The target is a DNA mismatch repair protein MutS-like N-terminal domain-containing protein from Bacteroidales.

Target sequence: MNGKPNVEPPWMSLKRLIETRMVEILCKEQGNRKYIRLYGAGEYWHAYEESACQLSRIFTECETALFRHKDYPFPVVMVSIPDSELRTYIRQHIPVCDKPDYKKLLVAELSVSEYRAWHEHAVKEFL

Starting minibinder sequence: GVPKKASVVFFPKDPKKDVLKELKIIKKKVDKKDAKFVAKIMKELKKTDSRKKQIKIVFKYAEANKKFRNFLDTLLLMFKNN

Here is the predicted structure of the unmutated complex.
């Protein structure tokens, strides 16, 4: 058997990330105007809130999910892109942090008003 | 292409019901070939109340079709690890 896959399926890795680290992730996004934080799970990379807004502006073919949980006062927006697309992008945009399951990219500044408008638009599209 | 949006409620009381709801929504938004694929998933899910079987069904179809893989993996987030 050549090369073994990850210990668990990607959806379980993503589930664990959200169940155990979402408060940490959302706290890091508050005031984030110039970074995209990406969390890897299988073939996909996921970003949240401000990072998701920035990611969606770079990768127009991204996938969006809206999470609702009674413990959070507002819906959380997640944006996902394939690993292959990220690999192409980082050849010309070297990450500030580059780990197997986490990357941080420096990008042009995002204003609070741009993020808020994007978030409202994203939420309305699920209605 | 597959609509690139999913709405996920974390840890719903009935994840089968919520997954079927999202599948019904996407089925209306895709072409006929893709709608038949989604209908197969819905049909299998309706036949069982076992959470383990429901997870296996969604995972099987996610592996079978790259177009729907991330969408179906996102729906799997609704199930608890028990």
């Amino acid at each position: 058997m050549n090369g073994k896959p990850n210990v668990e399926p990607p959806w379980m890795s993503l589930k664990r990330l959200i169940e155990t680290r979402m408060v940490e992730i959302l706290c890091k996004e508050q005031g984030n105007r110039k970074y995209i934080r990406l969390y890897g799970a299988g073939e996909y990379w996921h970003a949240y809130e401000e990072s998701a807004c920035q990611l969606s502006r770079i990768f127009t073919e991204c996938e969006t999910a809206l999470f609702r949980h009674k413990d959070y006062p507002f819906p959380v927006v997640m944006v996902s892109i394939p690993d292959s697309e990220l690999r192409t992008y980082i050849r010309q945009h070297i990450p500030v942090c580059d780990k197997p399951d986490y990357k941080k990219l420096l990008v042009a500044e995002l204003s609070v008003s741009e993020y808020r408008a994007w978030h409202e638009h994203a939420v309305k599209e699920f209605l | 292409g597959v609509p690139k949006k999913a709405s996920v409620v974390f840890f719903p009381k009935d994840p089968k019901k919520d997954v079927l709801k999202e599948l019904k929504i996407i089925k209306k938004k895709v072409d006929k070939k893709d709608a038949k694929f989604v209908a197969k998933i819905m049909k299998e899910l309706k036949k069982t109340d076992s959470r383990k079987k429901q997870i296996k069904i969604v995972f099987k179809y996610a592996e079978a079709n790259k177009k729907f893989r991330n969408f179906l993996d996102t729906l799997l987030l609704m199930f608890k690890n028990n």

All structures here are computer models, and every effect on binding is predicted from them rather than measured.

With the starting design as the current lead, what does F11E do in a binder loop? It is predicted to impair binding. Phe11 rests against the target's Glu19, whereas the variant cannot be placed on the target with confidence. Repulsion between the two glutamates is conceivable in this setting, but there are no reliable contacts to confirm it.

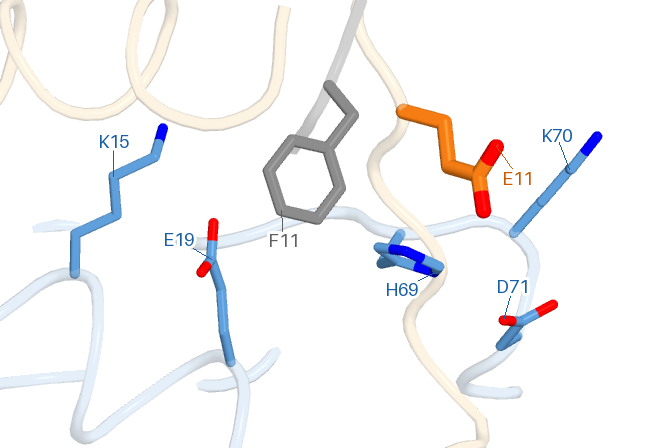
F11E laid onto the earlier pose, with the old side chain gray, the new one orange and target residues, including Glu19, His69 and Lys70, blue. Each close-up shows one of several predicted models, with close polar atoms joined by dashes; the discussion ignores those that don't recur across predictions.

How does M78E, in the binder's fourth helix, fare? The prediction is impaired binding. Met78 has no consistent contact with the target, and the variant has no reliable bound model, so contacts do not explain the result. A charge here might disturb the binder's own packing.

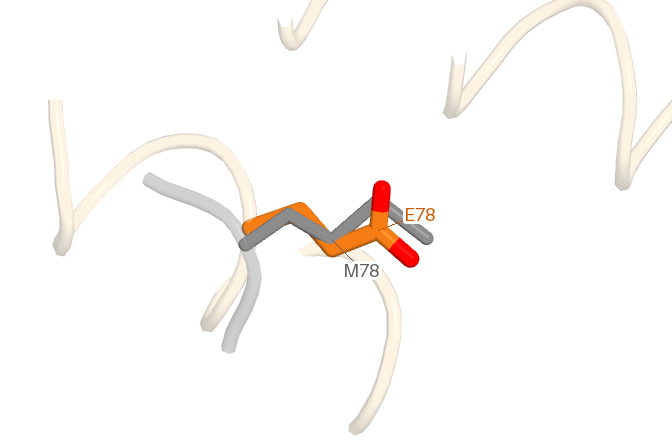
M78E laid onto the earlier pose, with no target residue near enough to draw.

What follows from N70S, in the same helix? This replacement is predicted to impair binding. Asn70 lies against the target's Tyr44 and Glu63 and hydrogen-bonds to the latter. With serine, the binder's position becomes uncertain, perhaps because the shorter side chain cannot reach those partners.

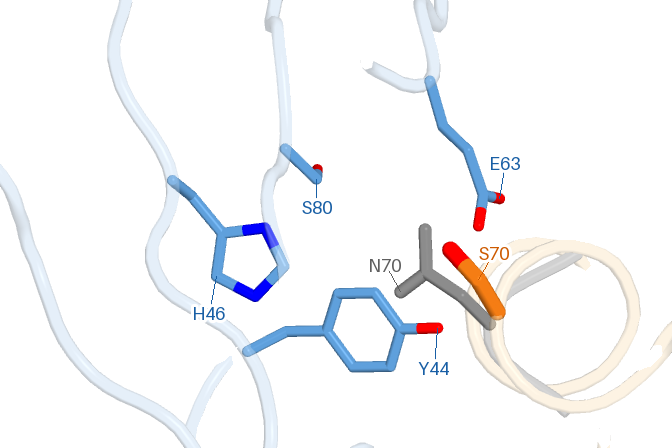
N70S superimposed on the earlier pose, near target Tyr44, His46, Glu63 and Ser80.

What about V9Q, in the binder's first strand? Binding is predicted to be impaired. Val9 has no steady partner on the target, and the variant yields no dependable complex, leaving the cause unclear. Valine favors strand geometry more than glutamine does, so any effect may be indirect.

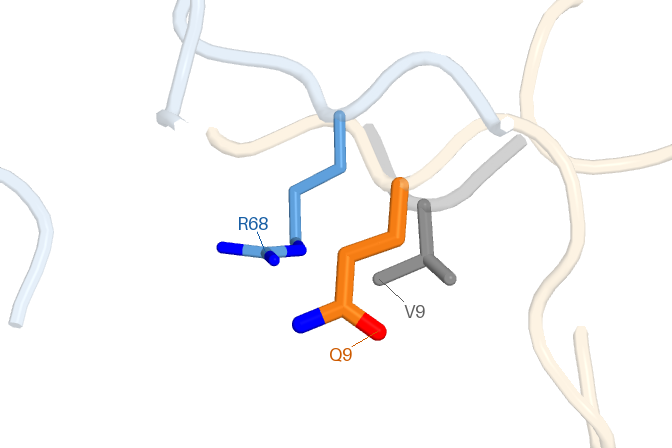
V9Q beside target Arg68.

How does binding respond to K4L, in the loop just before that strand? It is predicted to improve greatly, and this variant becomes the current lead. Lys4 forms a salt bridge with the target's Glu61. Leu4 gives that up and packs against target Glu63, keeping the backbone hydrogen bond to target Thr64. Elsewhere, binder Phe10 gains contact with target Tyr72, and binder Thr74 with target Phe67.

An exposed salt bridge is often worth little because water competes for both charges. Leucine may gain more by covering the nonpolar stem of a glutamate and letting the wider interface settle.

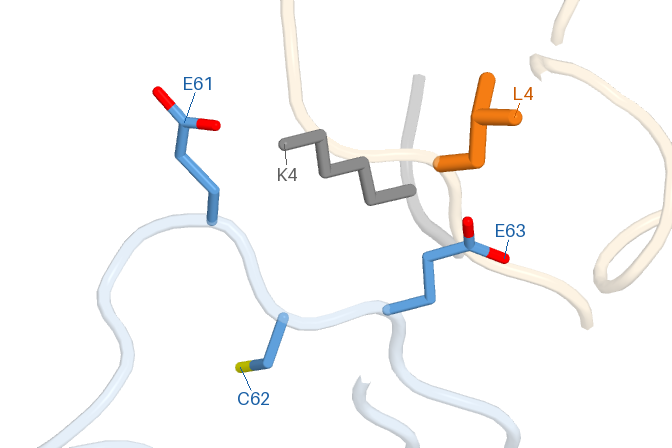
K4L with target Glu61, Cys62 and Glu63.

What happens with L4Y at the same position? It is predicted to impair binding severely. Tyr4 holds neither leucine's packing on target Glu63 nor its backbone bond to Thr64, and the contacts just gained with target Tyr72 and Phe67 disappear. The site appears to suit a compact aliphatic group better than a large, rigid ring, and Leu4 stays.

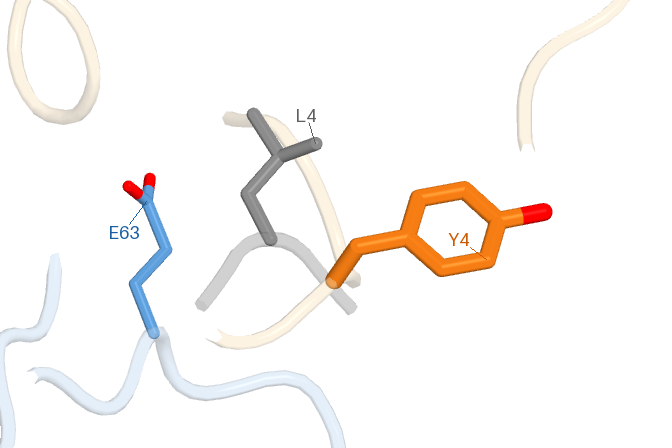
L4Y next to target Glu63.

Near the binder's C-terminus, what is the effect of N81W? Impaired binding is predicted. Both Asn81 and Trp81 lean on the target's Lys15, so the contacts offer no clear explanation. The large indole finds no additional partner and may simply leave hydrophobic surface exposed on this loop.

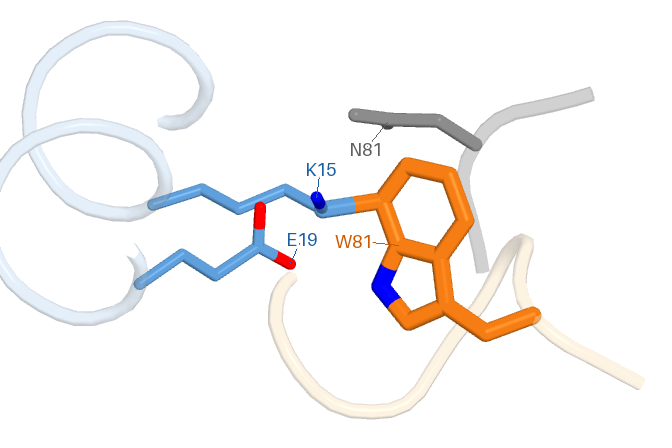
N81W near target Lys15 and Glu19, with the old binder laid onto the new pose.

What does L77Q do in the binder's fourth helix? It is predicted to impair binding sharply. Leu77 nestles among the target's Leu14, Lys15 and Phe67, where a helix meets a strand, and the glutamine variant has no trustworthy placement. Burying an amide is costly unless it finds hydrogen-bond partners, which this largely nonpolar patch probably cannot supply.

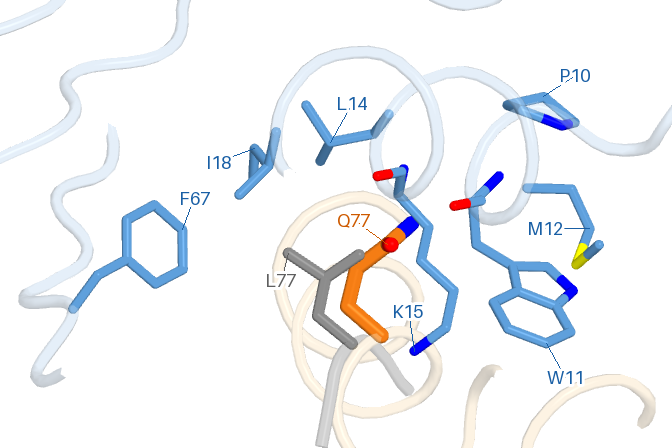
L77Q laid onto the earlier pose, among target residues including Trp11, Leu14, Lys15 and Phe67.

Back in the binder's terminal loop, how does N81Q compare? Predicted binding is essentially unchanged, and the current lead keeps Asn81. Gln81 touches the target's Met12 in place of Lys15. The longer amide seems to exchange one peripheral contact for another of similar value.

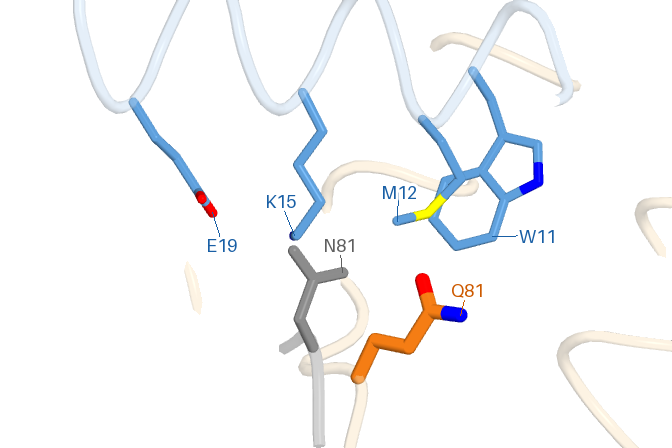
N81Q with target Trp11, Met12, Lys15 and Glu19.

And what of N81F? This variant is predicted to impair binding. Phe81 keeps the contact with target Lys15 and adds one with Trp11, but a backbone hydrogen bond from binder Phe71 to target Glu63 is lost. With both aromatics ranking below both amides, the position seems to prefer a modest polar side chain, even when a ring touches more of the target.

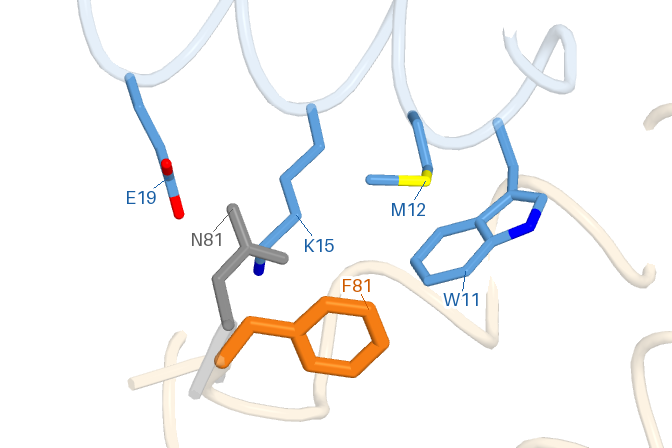
N81F beside target Trp11, Met12, Lys15 and Glu19.

How does L76Q, in the binder's fourth helix, turn out? It is predicted to impair binding. Gln76 still meets the target's Trp11, as leucine does, and binder Phe11 gains contact with target His69. However, the backbone hydrogen bonds from binder Phe71 to target Glu63 and from binder Phe79 to target Lys15 are gone. A polar amide probably covers the indole less well and may shift the helix.

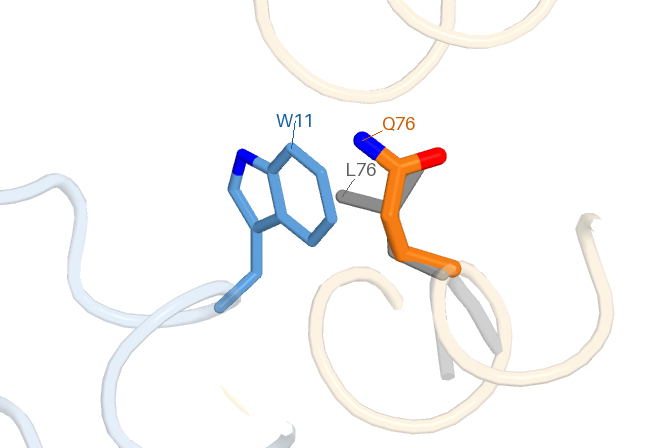
L76Q against target Trp11.

What comes of F10L, in the loop after the binder's first strand? Binding is predicted to improve, making K4L+F10L the current lead. Leu10 retains phenylalanine's contacts with the target's Ile18, Phe67, His69 and Tyr72, along with the backbone bond to Arg68. Next door, binder Phe11 now reaches target His69. Since position 10 keeps the same partners, the gain may come from an easier fit of the smaller, still hydrophobic side chain.

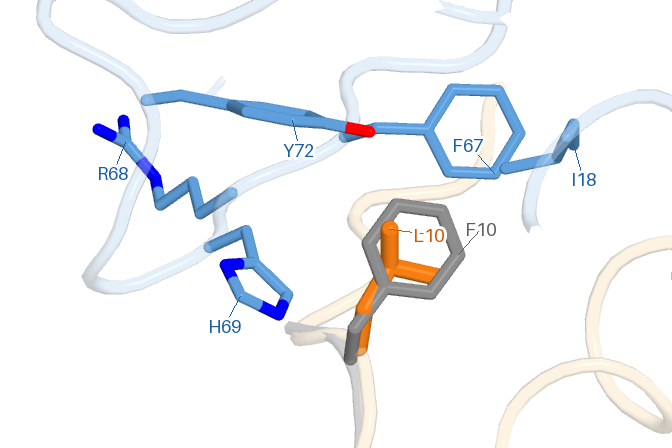
F10L among target Ile18, Phe67, Arg68, His69 and Tyr72.

What is the result of N70G in the binder's fourth helix? A large impairment of binding is predicted. Glycine has no side chain to reproduce Asn70's contacts with target Tyr44 and Glu63, and no convincing bound arrangement emerges. Together with the serine variant, this suggests that the amide's reach and hydrogen bonding matter. Glycine may also loosen the helix.

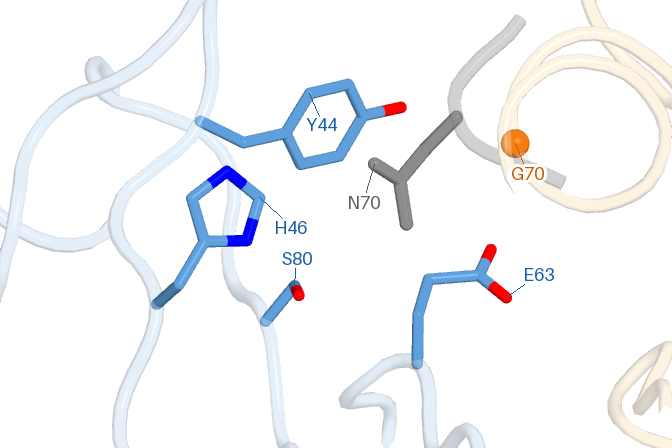
N70G superimposed on the earlier pose, near target Tyr44, His46, Glu63 and Ser80.

What does F11E do when the binder carries K4L+F10L? Here it is predicted to improve binding, and K4L+F10L+F11E becomes the current lead. Phe11 lies against the target's Glu19 and His69. Glu11 leaves Glu19, keeps the His69 packing, and adds a hydrogen bond to His69 and a salt bridge to target Lys70.

A carboxylate suits this target loop, yet the same replacement ranks worse in the starting design. The two leucines may position the binder's loop so that glutamate can reach its partners, though no variant shows whether one or both are needed.

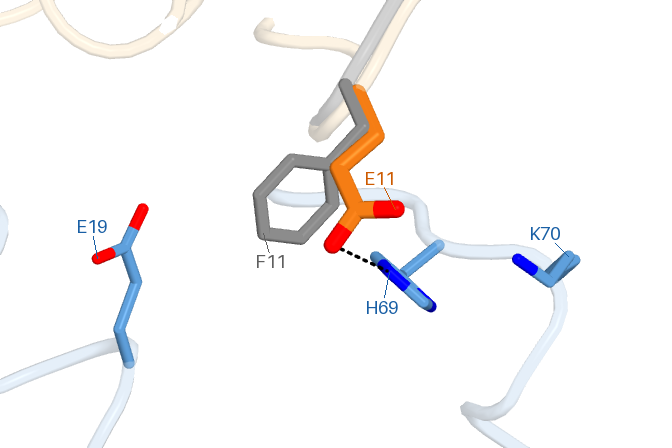
F11E with target Glu19, His69 and Lys70.

How does the binder's fourth helix take D73A? The replacement is predicted to impair binding. Ala73 touches target Trp11 just as Asp73 does, but the surroundings rearrange. Binder Ala62 gains contact with Trp11 while Ile55 loses it, and binder Leu77 reaches target Ile18 but drops its backbone bond to Lys15. The smaller side chain may let the helices settle less favorably around the tryptophan.

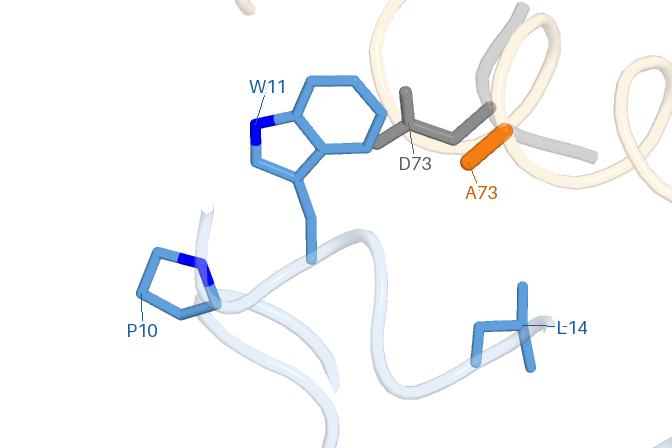
D73A near target Pro10, Trp11 and Leu14.

In the binder's first strand, what does V9D bring? Predicted binding stays about level, so Val9 is retained. Either residue only grazes the target's Arg68, and the aspartate forms no salt bridge with it. The backbone bonds from binder Leu77 and Phe79 to target Lys15 are lost without an evident net cost. The contacts do not explain why aspartate is tolerated here while glutamine fares worse in the starting design.

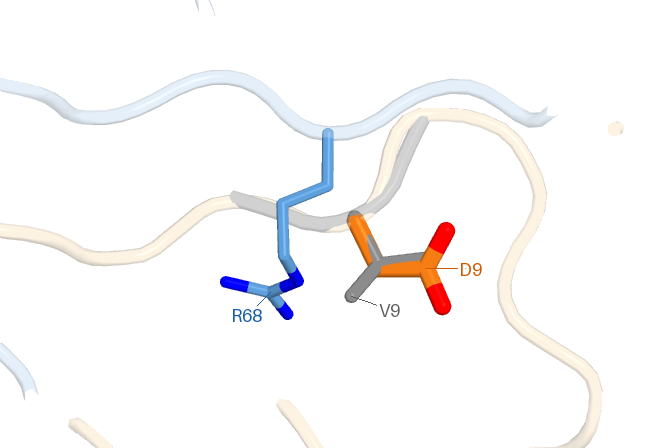
V9D beside target Arg68.

Where does D73N, in the binder's fourth helix, rank? It is predicted to impair binding. Asn73 and Asp73 both sit against target Trp11, so the contacts leave the difference unexplained. Asparagine preserves the size but, like alanine, removes the charge, which suggests that the carboxylate itself is useful.

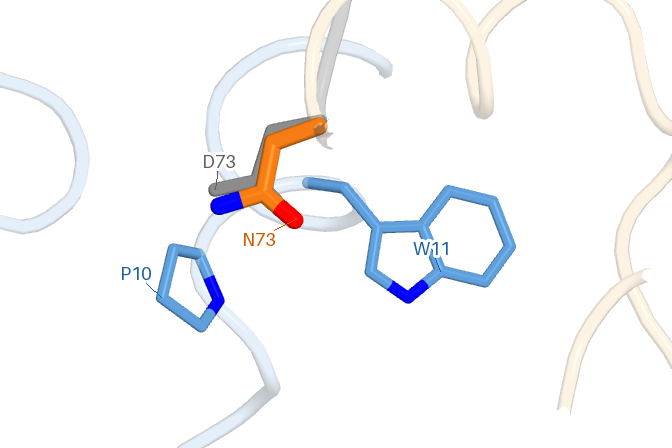
D73N with target Pro10 and Trp11.

What does A6I do in the binder's first strand? Binding is predicted to be strongly impaired. Ile6 preserves alanine's backbone hydrogen bonds to the target's Thr64 and Leu66 and adds contact with Ala65, which does not by itself account for the drop. One plausible reading is that the branched side chain crowds the closely paired strands.

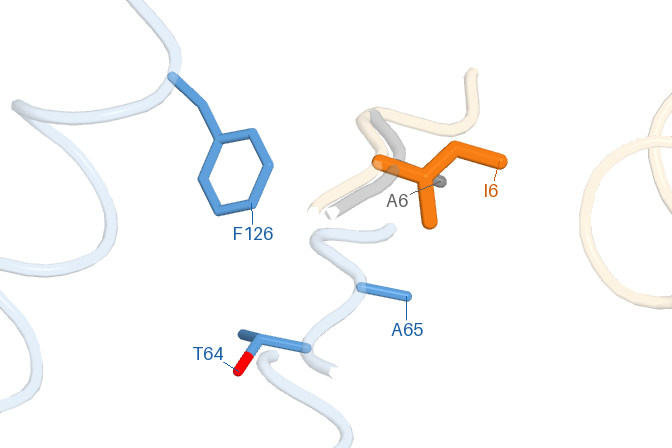
A6I near target Thr64, Ala65 and Phe126.

The best design overall is K4L+F10L+F11E. Its interface is modelled with confidence, and it is predicted to bind far better than the starting design.

Final sequence: GVPLKASVVLEPKDPKKDVLKELKIIKKKVDKKDAKFVAKIMKELKKTDSRKKQIKIVFKYAEANKKFRNFLDTLLLMFKNN

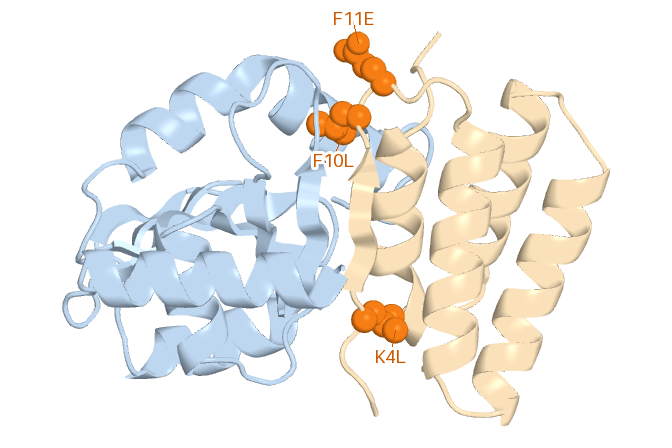
The final complex, with the target pale blue, the binder pale orange and the side chains of K4L+F10L+F11E as orange spheres.

The predictions favor a binder that pairs a strand with the target and packs helices around the target's Trp11. Binder positions 4, 6, 8 and 10 supply backbone hydrogen bonds to target Thr64, Leu66 and Arg68. Along this stretch, fit seems to matter more than bulk: leucine is preferred over lysine or tyrosine at 4, alanine over isoleucine at 6, and leucine over phenylalanine at 10. With both leucines in place, glutamate is favored at 11, facing target His69 and Lys70.

On the binder's helical side, the models favor asparagine at 70 for target Tyr44 and Glu63, aspartate at 73 and leucine at 76 for target Trp11, and leucine at 77 for target Leu14, Lys15 and Phe67. Binder Ile55 and Phe59 also cover Trp11, and binder Lys5 pairs with target Glu125, although no variant tests these positions. The predictions argue against shortening the binder's Asn70, neutralizing Asp73, putting a polar amide at 76 or 77, placing glutamate at 78, or adding an aromatic ring at 81.